The target is a metal-sulfur cluster assembly factor from Betaproteobacteria. Its site is a surface of loops and short stretches of helix, where aromatic side chains lie among charged and polar groups. The binder is a nanobody, numbered sequentially along its chain rather than by an antibody scheme.

Target sequence: MENEKAAALIERVRDALRGVVDPEAGINIVELGLVYRIELQAQAVEIDLTMTSPTCPMGEMIEDEARQAVAAVLPDGFAADLHIVWSPPWGPERMSEKARKHFGWDGD

Starting nanobody: QVQLVETGGGLVQPGGSLKLSCAASGSTFGILSMGWYRQAPGKQRELVATMLFEHPKISEDSVKGRFTISRDNAKNTVYLQMNSLKPEDTAVYYCNARRAFLGSSEYWGQGTQVTVSS

A model of the two together, with the target as the first chain:
Amino acid sequence: MENEKAAALIERVRDALRGVVDPEAGINIVELGLVYRIELQAQAVEIDLTMTSPTCPMGEMIEDEARQAVAAVLPDGFAADLHIVWSPPWGPERMSEKARKHFGWDGD
Amino acid sequence: QVQLVETGGGLVQPGGSLKLSCAASGSTFGILSMGWYRQAPGKQRELVATMLFEHPKISEDSVKGRFTISRDNAKNTVYLQMNSLKPEDTAVYYCNARRAFLGSSEYWGQGTQVTVSS
């Protein structure tokens, strides 16, 4: 019961993150492998996002968009606790098959 | 709209070197990869090298060890350093860029001719 509700909320959060930056695009931060962790706590959802480097010019925009997308799907009383993490380092192998094909990174 | 401008092509003797440049301008937000394809007469266009974020990859086996892709983030520019050139490397080299966001678009340059002949 609670495990099913927790899993459903986690998937709602993951689906919301698929809208970052453009829900129509199909290559989103989930497909790029930038979402490392989504965990439900008592009254918060903890989210670890990564970027390819600390100097990525898109990083602040992606973080802001992700925070907004998650907040929009959380139940009243839940907080979004979003962290930018650098370990483990991101690599192209974290991308979905669809994203790798799009960027010509087949055959890792 | 994104424009890709290639430079650095030309005629070179076997064993020589060339460095191709591709500069991106315009609405470059969300472009996550830039790279190089080549097309020899009568052949299909083939992927040579890709720079995805800061991760380079040489995709064409026949050029591994001879070609290197690099990037200047400050200039939105990628380079293809081509060493130990052979006649089989003769082709039009095309810059390509791919966007993740805002419709997952793909862009091509006009191409630059590389001719390796004695």

All structures and binding outcomes here are computed, not measured. Each design makes substitutions in the reference, meaning the best nanobody so far, and is compared with it.

According to the structural model, K57R with R98K increases binding to the target. In CDR2, K57 lies against target W105 and hydrogen-bonds to the backbone of D106. Arginine, with its broader array of donors, also reaches the W105 backbone and forms a salt bridge with target D108. In CDR3, the new lysine still touches target H102 and F103 but loses the arginine's hydrogen bond. Position 57 looks the likelier source of the gain, though the pair is not separated. Both substitutions enter the reference.

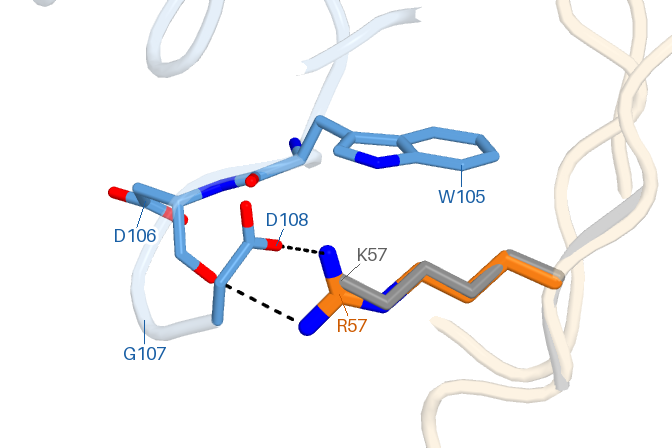
K57R beside target W105, D106 and D108, with the old side chain gray, the new one orange and target residues blue. Throughout, dashed lines are the polar contacts of just the one model drawn; only those that persist from model to model count as bonds in the text.

After G30R and F101D, the binder is predicted to bind more loosely. R30 in CDR1 gains a salt bridge with target E24. In CDR3, however, F101 had rested on a largely hydrophobic patch including target I29, L32, M58 and I62, which suits a carboxylate poorly. D101 keeps none of this, bonding instead to target H102 through its backbone, and the pose shifts. Either substitution could contribute.

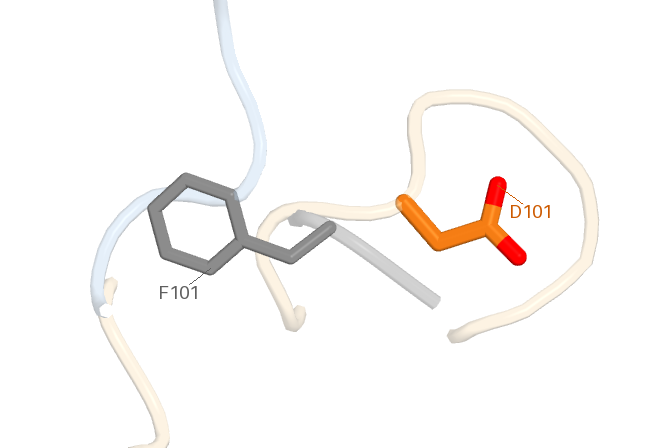
F101D, with the old binder laid onto the new pose and no target residue close enough to draw.

Judged against the reference, the F101K and S105A variant's predicted hold on the target is looser. K101 leaves the hydrophobic patch and only grazes target H102, while A105 gives up the serine's marginal contact with that histidine. The pose shifts again. Losing the aromatic ring is the more plausible cause, since it did far more at the interface than the serine.

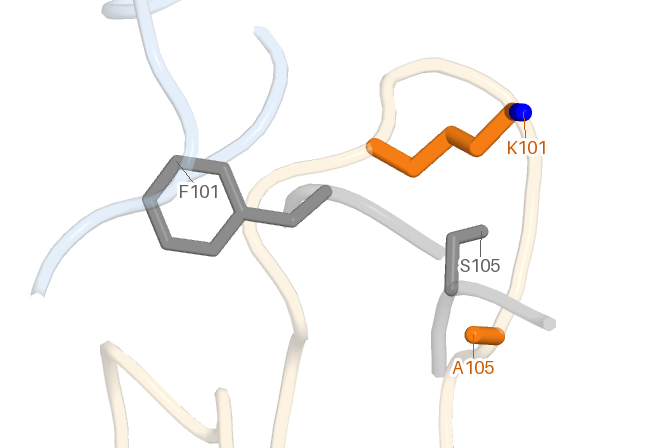
F101K and S105A, with the old binder laid onto the new pose and no target residue close enough to draw.

Put simply, L102G is predicted to make this binder stick to the target more tightly. The CDR3 leucine only brushes target V21, D22 and A25, and glycine makes no lasting contact, so any benefit is probably indirect, perhaps through a more flexible loop. The nanobody resettles: its F29 leaves target M58 and M61, its L32 and F53 reach target A25, and its F101 now lies against target E31, K98, A99 and H102. This design becomes the reference.

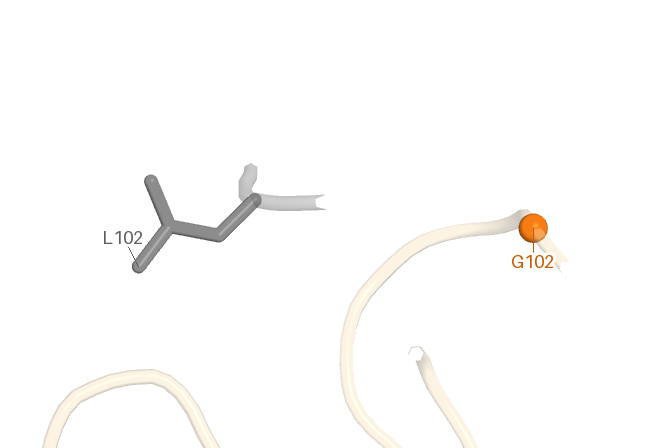
L102G, with the old binder laid onto the new pose and no target residue close enough to draw.

The binder bearing R57I and F101Q is expected to engage the target much less tightly than the reference does. Isoleucine still touches target W105, but its side chain cannot hydrogen-bond to the backbone there. Glutamine only skims target K98 and H102, where the phenyl ring sat snugly. Both CDR2 and CDR3 give up contacts, so this design cannot apportion the loss.

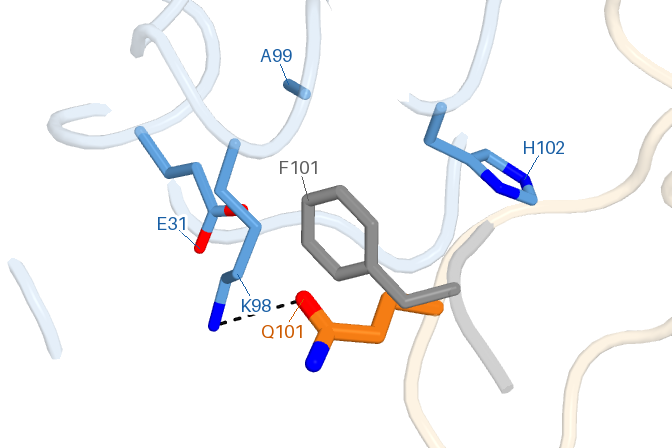
F101Q near target E31, K98, A99 and H102.

On its own, R57I seems in the model to hurt binding greatly. I57 lies against target P92 and W105, yet the hydrogen bonds to the W105 and D106 backbone are gone, and binder L47, T50 and H55 lose contacts with the target's G104–W105 stretch. Hydrophobic contact apparently cannot replace the arginine's polar anchoring.

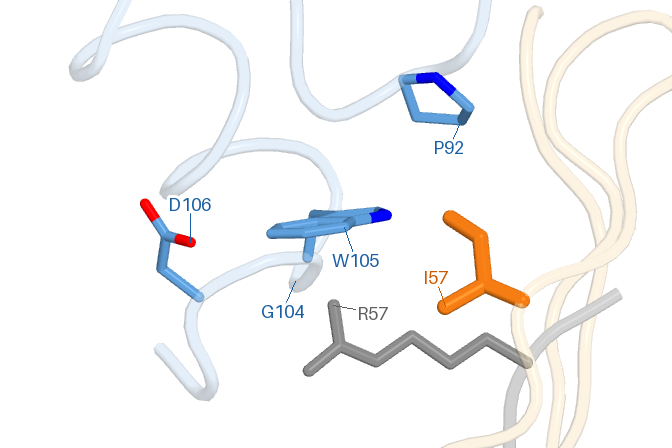
R57I among target P92, G104, W105 and D106.

According to the structural model, E54H with S105L leaves binding essentially unaffected. H54 in CDR2 meets target S53, and L105 in CDR3 meets target H102, both of which the old residues hardly reached. Meanwhile binder F101 moves from target E31, K98 and A99 toward A25 and G26. The new contacts may be worth little, or may be offset by that move. The reference is unchanged.

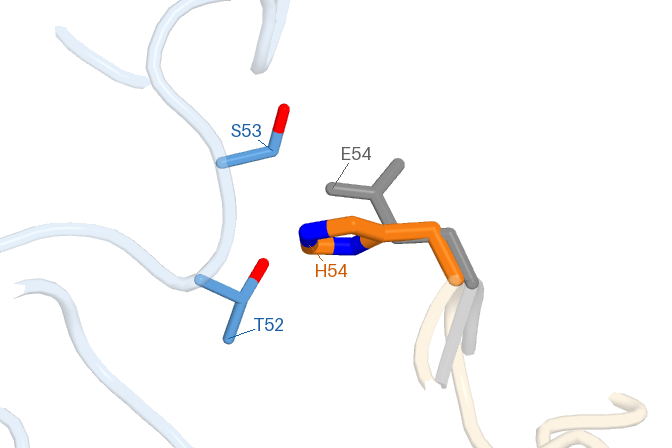
E54H beside target T52 and S53.

After H55Y and K98F, the binder is expected to bind far more loosely. Tyrosine preserves the CDR2 histidine's contacts with target W90, P92 and W105 and adds a hydrogen bond to the W90 backbone. F98 touches target F103 but loses H102, whose backbone accepts a hydrogen bond from the lysine in the reference. The contacts point toward position 98, although the tyrosine's extra bulk may also matter.

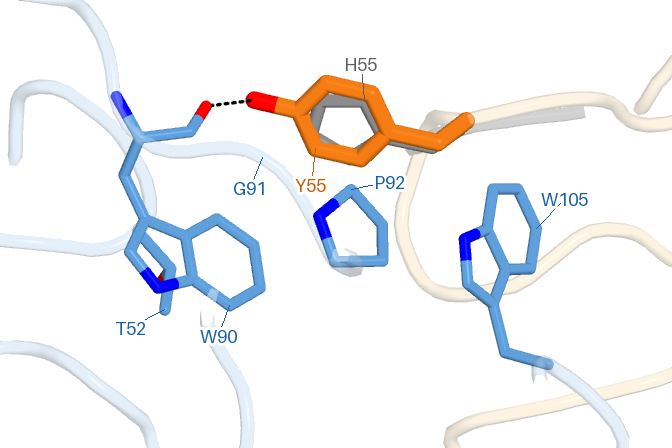
H55Y beside target W90, P92 and W105.

Judged against the reference, the F101L variant's modelled hold is looser. Leucine retains target K98 and H102 but no longer reaches E31 or A99, and binder R57 loses its hydrogen bond to the target W105 backbone. Being hydrophobic seems insufficient here, and the broad, flat ring probably covers this helical surface better.

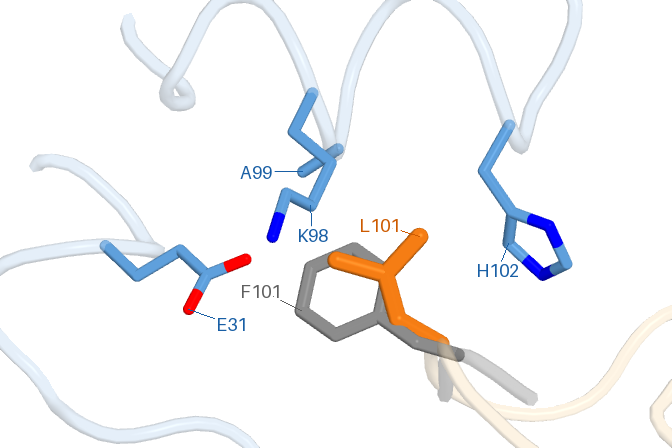
F101L near target E31, K98, A99 and H102.

Put simply, L32P with S105A is predicted to make this binder stick less tightly. Proline in CDR1 touches target A25 and F103 just as leucine does, and alanine loses only a faint contact with target H102. Elsewhere, binder K98 loses its hydrogen bond and binder A100 leaves target I27. Proline's rigid backbone may disturb the neighbouring loops, but its effect is not isolated.

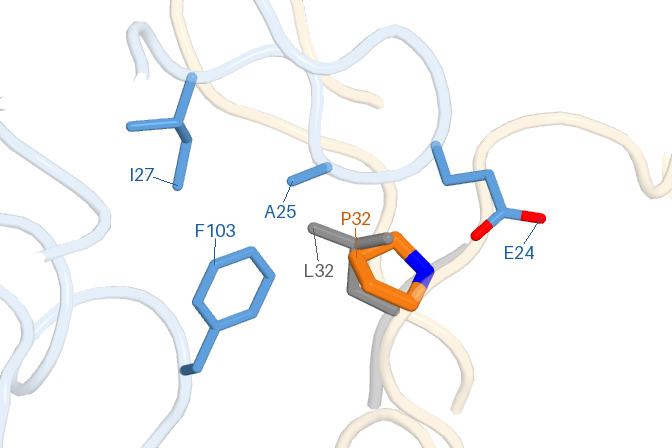
L32P near target A25, I27 and F103.

The binder bearing P56F is expected to engage the target much less tightly than the reference does. The CDR2 proline scarcely meets target W105, whereas phenylalanine lies against W90, P92 and W105. That local gain comes as binder S33, L47 and F53 lose target F103, G104 and T52, respectively. Proline may hold the loop in a useful shape, or the new ring may crowd its neighbours.

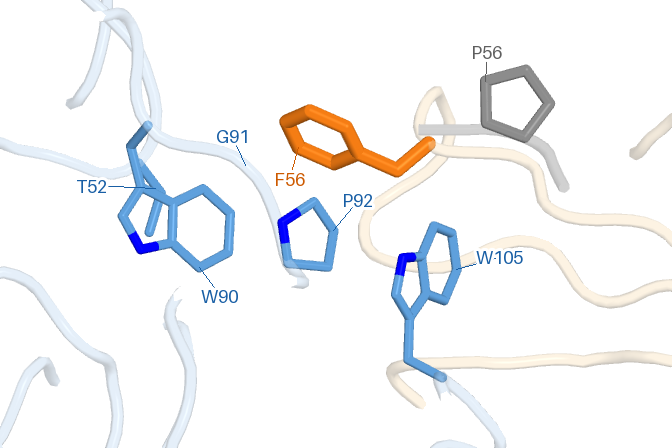
P56F beside target W90, P92 and W105.

Taken together, F53R and R99S seem in the model to hurt binding severely. F53 in CDR2 fills a mostly nonpolar space among target A25, L32, T52 and W90. Arginine trades that fit for a salt bridge with target E24 and a hydrogen bond to T52. In CDR3, S99 loses the backbone hydrogen bond to target H102. Both losses are plausible causes, and the new polar contacts evidently do not repay them.

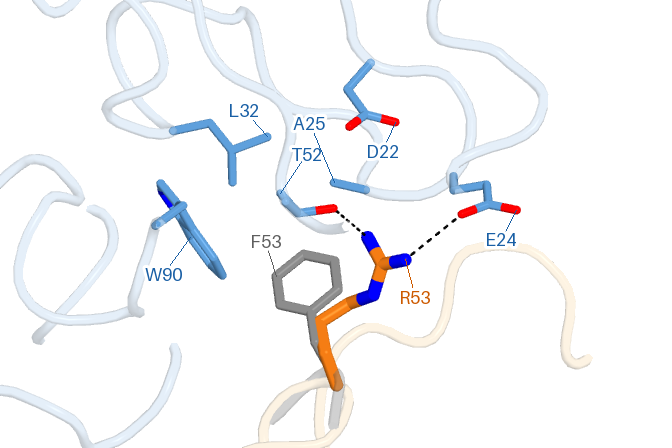
F53R among target E24, A25, L32, T52 and W90.

According to the structural model, G30R alone sharply decreases binding. The glycine hardly touches target E24, and arginine again forms a salt bridge with it. However, binder L47 and H55 lose target G104 and W105, and binder K98 loses its hydrogen bond to target H102. An exposed salt bridge competes with water and often yields little, and here it appears to come at the expense of more valuable contacts.

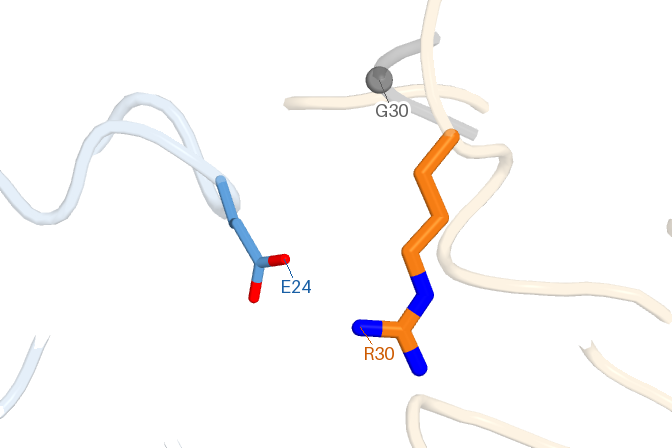
G30R beside target E24, with the old binder laid onto the new pose.

After R99Q, the binder is predicted to bind more loosely. Position 99 hydrogen-bonds to target H102 through its own backbone, and glutamine preserves that bond. Binder F53 loses target T52 while binder L52 gains target M95, but these small changes do not explain the result.

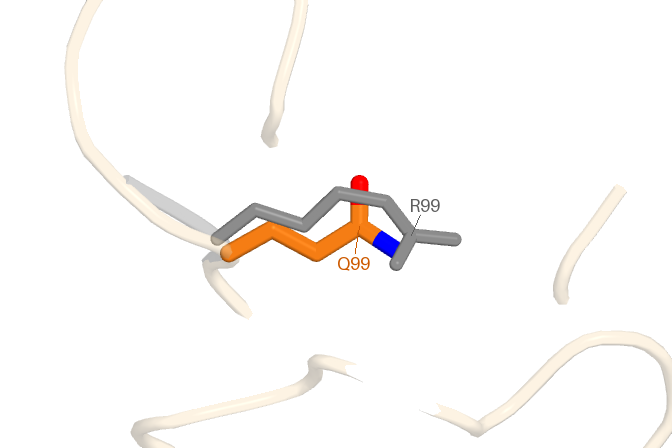
R99Q, with no target residue close enough to draw.

Judged against the reference, the E54S variant's predicted hold is neither firmer nor looser. Glutamate only brushes target S53, and serine makes no steady contact. With the earlier histidine, this suggests a tolerant position at the rim of the interface. The reference keeps E54.

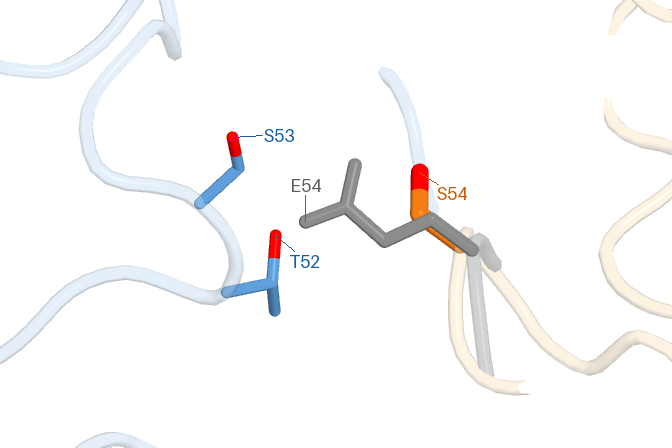
E54S near target T52 and S53.

Put simply, R57W with K98V is predicted to make this binder stick far less tightly. The model cannot place the variant reliably, so its contacts are unknown. The substitutions remove the long, basic side chains that bond to the backbone of target W105, D106 and H102. A large loss agrees with R57I, though the share due to K98V cannot be judged.

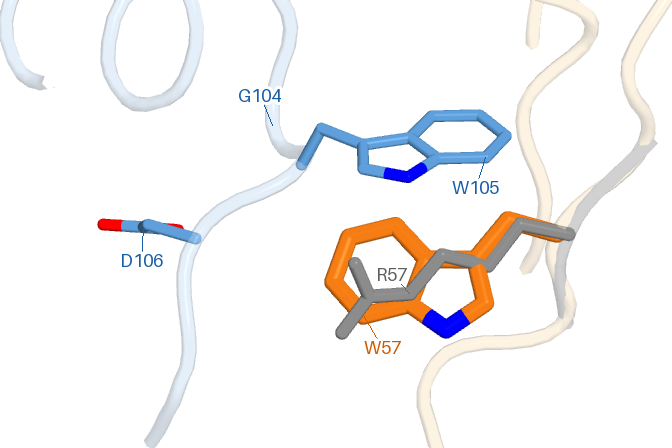
R57W near target G104, W105 and D106, with the variant laid onto the reference's pose.

The binder bearing S33E is expected to engage the target much less tightly than the reference does. The small CDR1 serine sits against target F103. Glutamate keeps that contact and hydrogen-bonds to target W105, but binder L47, T50 and F53 lose target G104, W105 and A25, respectively. A longer, charged side chain probably fits poorly between the nanobody and these aromatic rings.

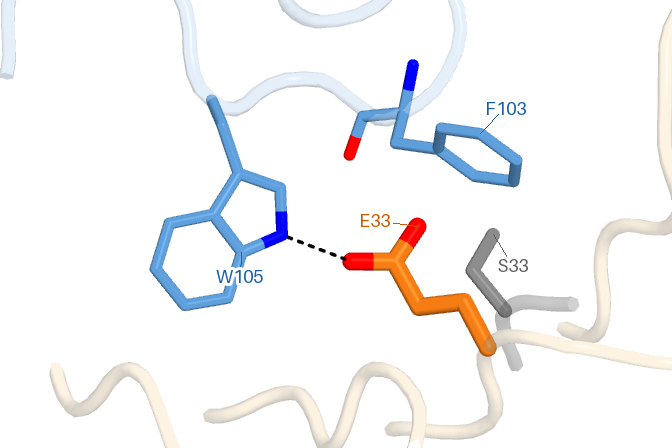
S33E beside target F103 and W105.

In the model, L32F seems to hurt binding badly. The binder's leucine rests on target A25 and F103, while phenylalanine keeps F103 and turns to target L32 and M58. The pose shifts, returning binder F29 to target M58 and M61 as in the starting design, while binder F53 loses target A25 and L32. The larger ring appears to undo much of the arrangement that came with L102G.

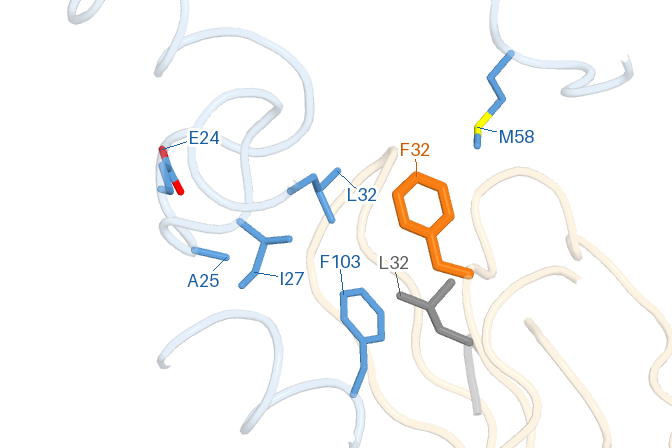
L32F among target A25, L32, M58 and F103.

According to the structural model, S33A with S105F decreases binding. Alanine touches target F103 as serine does, and F105 gains contact with target H102. The contacts offer no clear explanation, and either the missing hydroxyl at 33 or the bulk at 105 could be responsible.

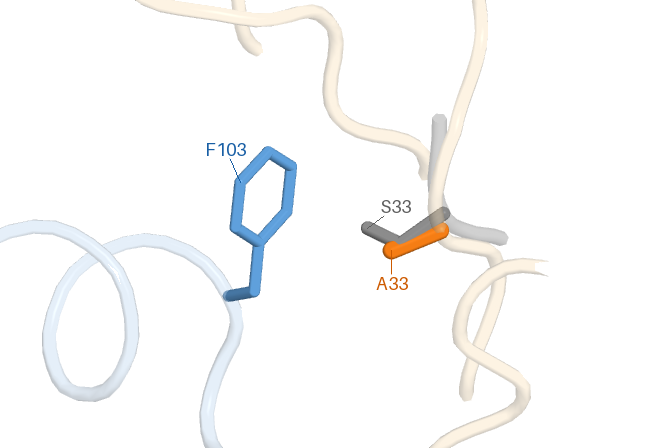
S33A beside target F103.

The best design overall carries K57R, R98K and L102G. It is predicted to bind far better than the starting nanobody, with moderate confidence in the modelled interface.

Final nanobody: QVQLVETGGGLVQPGGSLKLSCAASGSTFGILSMGWYRQAPGKQRELVATMLFEHPRISEDSVKGRFTISRDNAKNTVYLQMNSLKPEDTAVYYCNAKRAFGGSSEYWGQGTQVTVSS

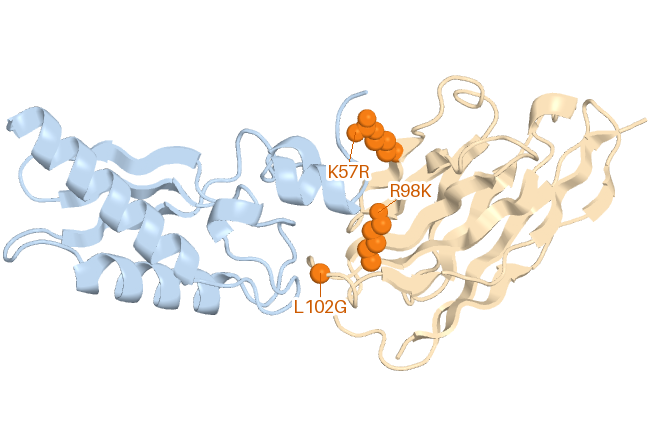
The final complex, with the target pale blue, the binder pale orange and the side chains that differ from the start shown as orange spheres.

The predictions favor a binder that grips the target's H102–D106 stretch by covering its rings and hydrogen-bonding to its backbone. On the binder, this means arginine at 57, with L47, T50, L52 and H55 gathered around target G104 and W105, and lysine at 98 with arginine at 99 beside target H102. Phenylalanine is favored at 101, against the target's helical surface, and probably at 53, between target A25 and W90. Leucine at 32 and a small serine at 33 suit target F103, while proline at 56 and glycine at 102 may help by shaping their loops. Position 54 appears tolerant.

The predictions argue against a hydrophobic residue at 57, replacing the ring at 101, added bulk at 32 or 56, a carboxylate at 33, and reaching for target E24 with arginine. A new contact appears to be of little use when it displaces the ones that already carry the interface.